Mutating a minibinder against a Streptomyces MarR family regulator

The target is a MarR family transcriptional regulator from Streptomyces.

Target sequence: MRGRATRTPGALSLTHARALRVLADQGPLPVGRLAAARETTGAAATQLVNGLAAAGHVTRERPAGDKRSVTVALTDSGRLLHQERQAALTQDLDTALAHHGTVALGTATDVLRELVTIHDRL

Starting minibinder: MKLSPKIKKFMVDTLGDAAEGFELALENPDSSEKDIEKALFRGLRDIAPAMKKAHKDALEQEKQ

Backbone model:
Amino acid sequence: MRGRATRTPGALSLTHARALRVLADQGPLPVGRLAAARETTGAAATQLVNGLAAAGHVTRERPAGDKRSVTVALTDSGRLLHQERQAALTQDLDTALAHHGTVALGTATDVLRELVTIHDRL
Amino acid sequence: MKLSPKIKKFMVDTLGDAAEGFELALENPDSSEKDIEKALFRGLRDIAPAMKKAHKDALEQEKQ
């Protein structure tokens, strides 16, 4: 079974997008902390950082006075890409919900919780 | 309906994490059908409480 995720320059996979979001929310992180924050392996996190760095969206930084401590941080390009994506997704959420009222959301929530519970028993 | 910006961000983030989890399982050549099913239902299990928070927020916005 083969997925369609890719780290093609100029295209943002879900794994790339989540990494940018984690860095935007939590600030600069060592690769090991980024792996833990994403619940992924250190090797996978290193490959992800290499791809994002090659695309210009993150950089590796050494905090002043500590040359042995390396963190991954957003570049201006990476932060802008995250912000644009977040705004677009927020608009999509608003559009999707525009035709539904608060009662509908409550009913859908109750149904979804019931379905998840059935799966837990199977 | 109206939702606060904080709740919109929470919803967007939760949906994105669920989608990523499912995509990663689909793309892993070692995934069994059971692994893919688990990724799907983990996402739904996270989405349900996010929807509940959104429902509460929407009710609060209607009071205003």

All structures and binding effects here are computed rather than measured, and may be mistaken.

Round 1 makes E20R and R45Y in the binder, and in our computational screen the pair is predicted to weaken binding greatly. Binder E20 lies against target L14 and T15 and pairs with R18 and R38, while binder R45 rests on target V116 and pairs with D120. The variant cannot be placed reliably, but it probably sacrifices both sets of salt bridges and pushes an arginine toward two others. The starting design remains the incumbent.

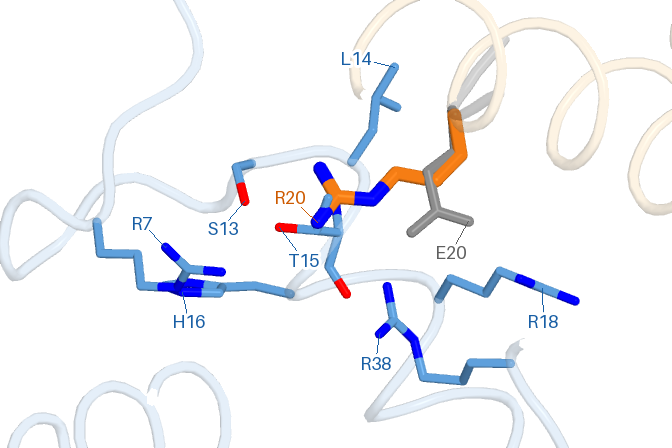
E20R overlaid on the earlier pose near target L14, T15, R18 and R38, with the old side chain gray, the new one orange and target residues blue. Only one of the repeated predictions is pictured each time, with dashes for its possible hydrogen bonds; the text follows the consensus of the predictions, so the two can differ.

Round 2 brings E27D, F41M, L44V and K52G, which, per the model, probably enhance recognition of the target. Binder M41 and V44 keep their predecessors' contacts with target H119 and L112, respectively. Position 27 has no lasting partner, and 52 only grazes the target before and after. Binder E37, R45 and I47 actually lose some packing, so the contacts do not explain the gain. All four mutations go forward.

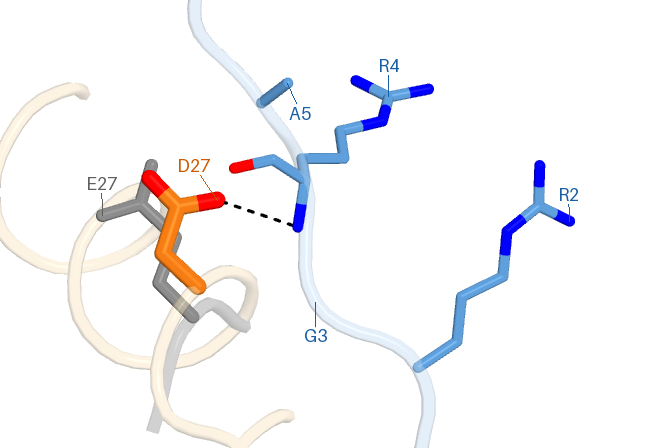
E27D with target R2, G3, R4 and A5.

Round 3 tries M51T and E62Y, and the predicted consequence for complex formation is a large loss. Binder M51 nestles among target L105, A108 and T109, and binder E62 hydrogen-bonds to target T102. No dependable complex emerges. Threonine may be too short and polar to replace the methionine, though the tyrosine could share the blame.

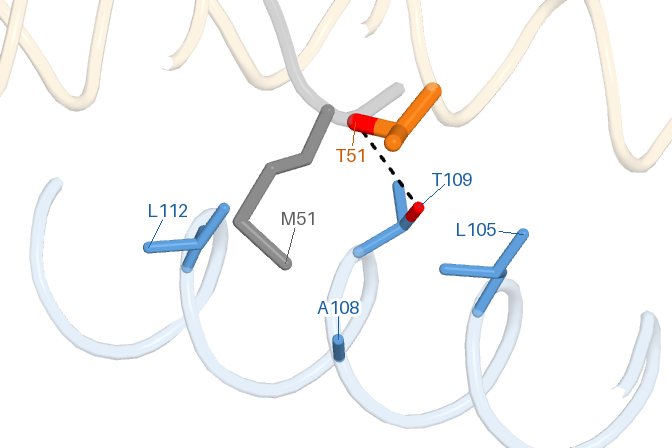
M51T beside target L105, A108, T109 and L112.

In round 4, the calculation places D17E, M41Q, A58D and E62S far below the incumbent. Binder D17 ordinarily bridges target R18 and R21, binder M41 meets target H119, and binder A58 and E62 both touch target T102. The new arrangement is uncertain. D17E preserves the charge, so I would suspect the added polarity at 41 and 58, but no mutation is isolated.

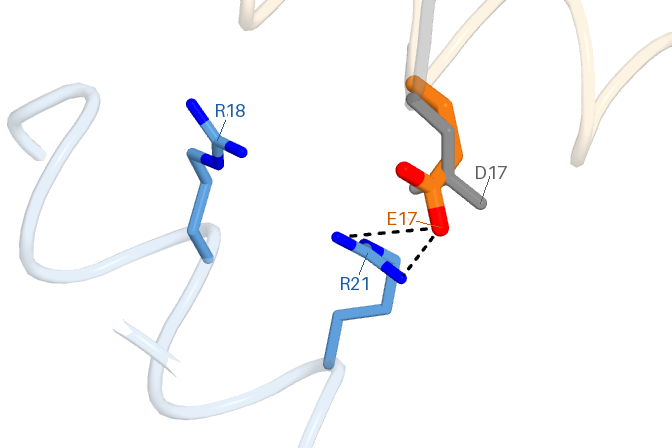
D17E beside target R18 and R21.

Round 5 combines E20T, S32L, H55F and E62T, and predicted engagement of the target wanes sharply. Binder S32 has no regular partner, but E20 holds two target arginines, and H55 lies across target T102, L105 and G106, with binder E62 also at T102. Lacking a trustworthy pose, I can only infer that removing the acid at 20 and disturbing the end of the second helix are costly.

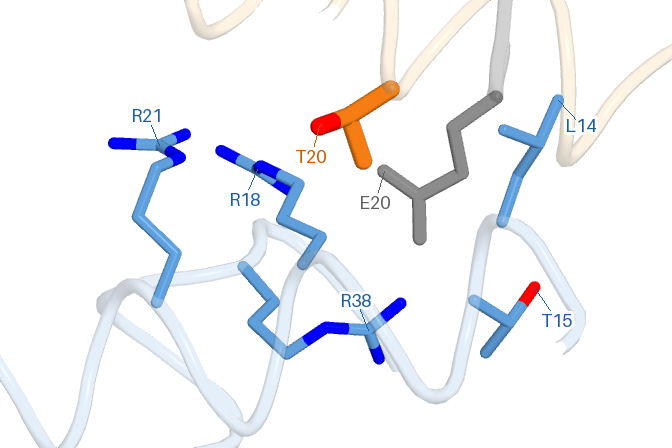
E20T overlaid on the earlier pose near target L14, T15, R18, R21 and R38.

In round 6, D17K, E23D, D27S and L59V are predicted to weaken binding. Binder position 17 trades salt bridges with target R18 and R21 for one with E39, plausibly a poor exchange that leaves lysine beside an arginine. The shorter binder D23 slips mostly off target L14, and binder V12 loses target L93. Binder V59 still reaches target T102, and position 27 stays free.

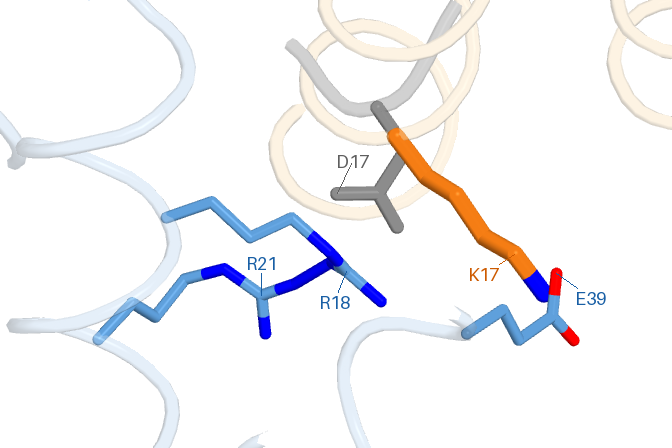
D17K with target R18, R21 and E39.

Round 7 makes F22A and P29W, and our screen predicts weaker binding. Neither binder position holds on to the target before or after, so the contacts offer no explanation. Removing a bulky helix residue or a loop proline might unsettle the binder's own fold.

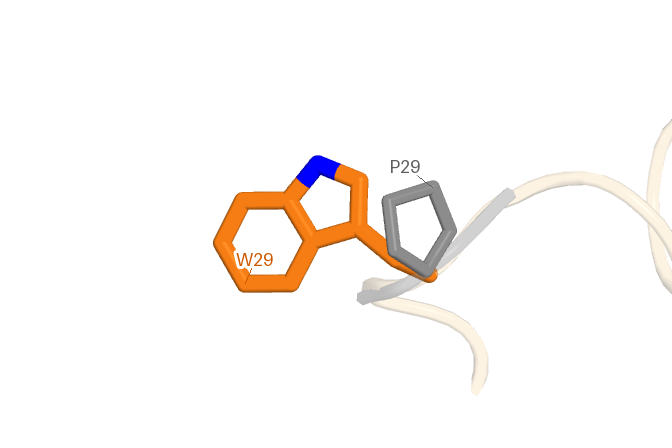
P29W, with no target residue near enough to draw.

Round 8 pairs A19V with E23D, which, per the model, probably impairs recognition. Binder V19 now presses on target L14, which alanine only brushed, and binder D23 keeps its contact there. However, binder E20 swaps its salt bridge to target R18 for a hydrogen bond to that residue's backbone, and binder K8 and D13 lose target L93 and Q86, respectively. The extra bulk may shift the first helix.

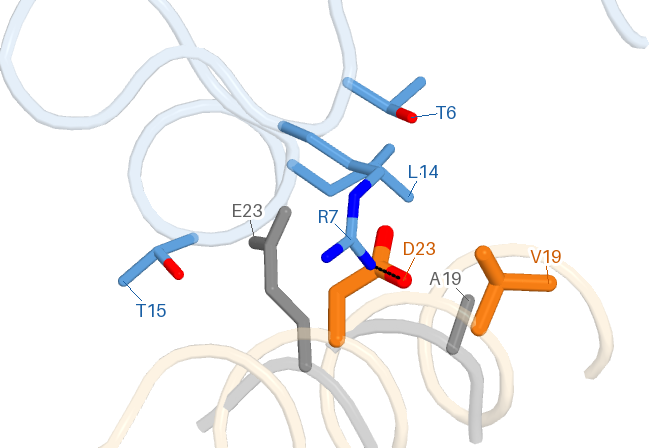
E23D and A19V near target T6, R7, L14 and T15.

Round 9 introduces V12S, M41R, M51R and A54S, and the computed consequence for the complex is a large loss. Binder V12 sits on target L89 and L93, and binder M51 against target L105, which binder A54 just skims. The variant finds no convincing placement. Serine at 12 and arginine at 51 probably suit these leucines poorly, and arginine at 41, by target H119, may contribute.

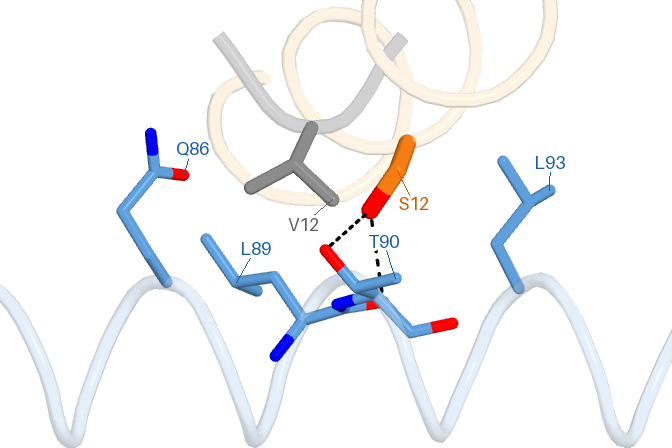
V12S beside target Q86, L89, T90 and L93.

In round 10, the prediction puts D13A, E33V, I36V and A58H far below the incumbent. Binder D13 forms a salt bridge with target R21 and a hydrogen bond with Q86, neither of which an alanine side chain can supply. Histidine at 58 might crowd target T102, while binder 33 and 36 have no stable contacts to lose. With the new pose unresolved, these remain inferences.

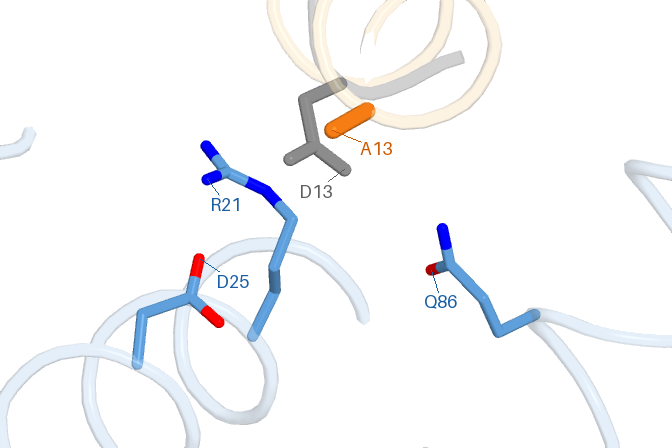
D13A beside target R21, D25 and Q86.

Round 11 tries K9Y, D27N, E33Q and R42M, and modelled engagement falls steeply. Binder Y9 leans on target Q86 but replaces the lysine's salt bridge to target D25 with a hydrogen bond. Binder 42 loses its bridge to target E39, and 27 and 33 stay unengaged. The binder's acids also change partners: D13 gains target R18 and D17 gains target R38, while E20 loses its bridge to R18. The rearranged charge network may be less favorable.

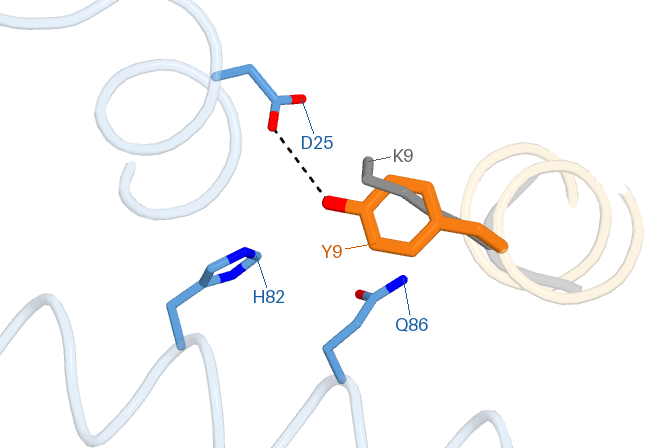
K9Y with target D25, H82 and Q86.

In round 12, D30K and P49G are predicted to strengthen binding. Binder 30 remains without a steady partner, and 49 only brushes target R113 either way. Binder R45 regains target V116, but other contacts lapse, including binder D13 with target Q86 and binder R42 with target E39, so the interface gives no clear reason. Removing a proline from within the second helix may relieve strain, although the loop mutation could matter too. Both enter the incumbent.

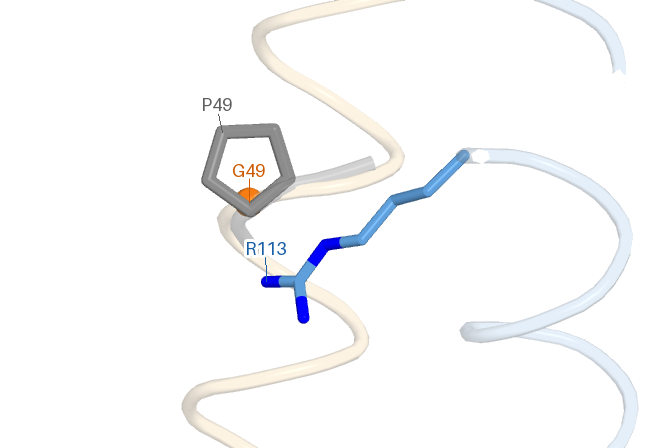
P49G beside target R113.

Round 13 makes L3V, K8Q, M41R and M51F, and the screen predicts much weaker binding. Binder F51 adds contact with target L112, binder R41 exchanges target V116 for a salt bridge to D120, and position 3 stays marginal. Binder Q8 keeps target T90 but gives up packing on L93 and D94, and its link to D94 becomes a hydrogen bond. That lost salt bridge may matter, or the methionines may simply fit better than their replacements.

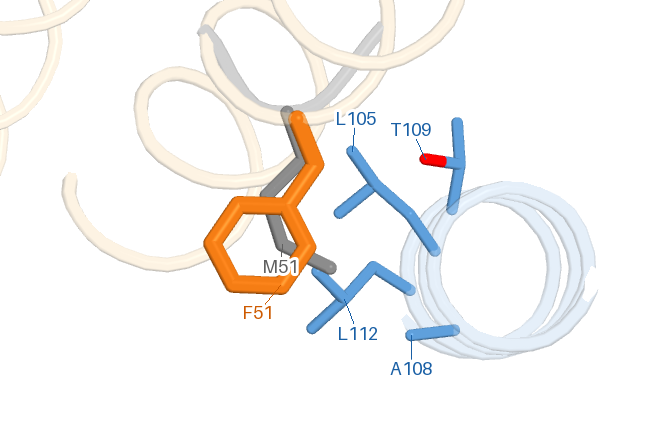
M51F among target L105, A108, T109 and L112.

Round 14 brings K8V, D13E, R45H and H55T, which, per the model, probably impair recognition severely. Binder K8, D13 and R45 pair with target D94, R21 and D120, respectively, and binder H55 covers target L105. No reliable structure results. Removing two positive partners for target aspartates is a plausible cause, though all four mutations disturb contact positions.

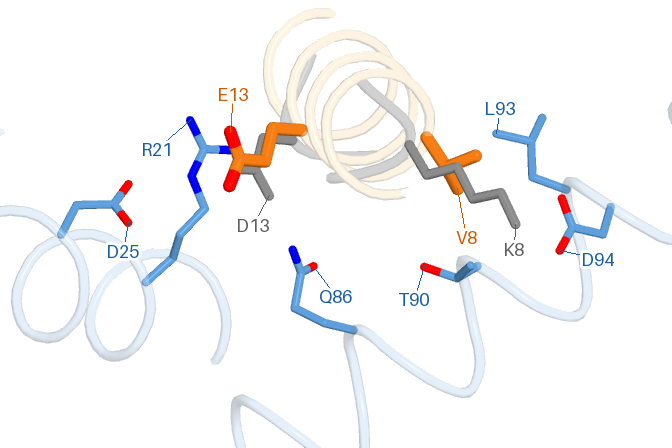
D13E and K8V with target R21, D25, Q86, T90, L93 and D94.

Round 15 tries G16S and E33D, with essentially no predicted consequence for complex formation. Binder S16 gains a hydrogen bond to target R85 where glycine had no settled contact, and position 33 remains free. The new bond may only repay the cost of displacing water. The incumbent stays.

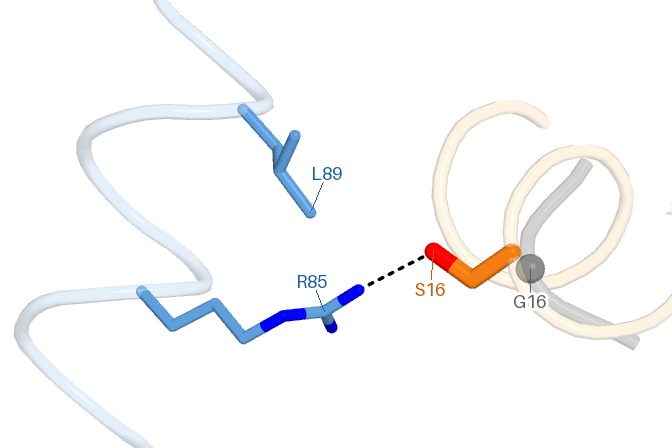
G16S near target R85 and L89.

In round 16, the calculation places I36R and A48V about level with the incumbent. Binder V48 keeps target L112 and adds R113, binder M51 also reaches L112, and position 36 still has no partner. There seems to be room for valine, but the added packing brings no evident benefit, and neither mutation is kept.

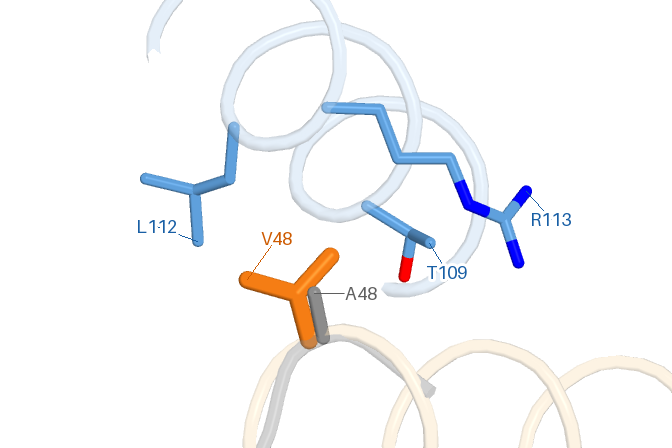
A48V beside target T109, L112 and R113.

The best design is therefore that of round 12, carrying E27D, D30K, F41M, L44V, P49G and K52G. It is predicted to bind far better than the start, with a confidently modelled interface.

Final sequence: MKLSPKIKKFMVDTLGDAAEGFELALDNPKSSEKDIEKALMRGVRDIAGAMGKAHKDALEQEKQ

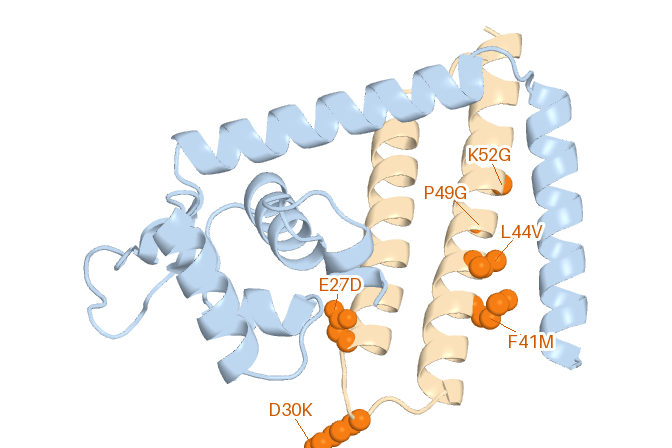
The final complex, with the target pale blue, the binder pale orange and side chains that differ from the start as orange spheres.

On the binder's first helix, the predictions favor matched charges: acids at 13, 17 and 20 facing target R18, R21 and R38, and lysines at 8 and 9 facing target D94 and D25. Nonpolar binder M11 and V12 cover the target's L89 and L93 patch, and binder E23 lies on target L14. On the second helix, they favor methionine at 41 against target V116 and H119, arginine at 45 for target D120, a small nonpolar residue at 48 against target L112, and methionine at 51 among target L105, A108 and T109. Binder H55, A58, L59 and E62 gather around target T102.

Because every round changes several residues, these preferences are inferences. The predictions argue against reversing or removing the main paired charges, putting polar groups against the target's leucines, and assuming that an extra contact means an improvement. Both predicted gains come from conservative or peripheral mutations that leave the main charge pairs in place.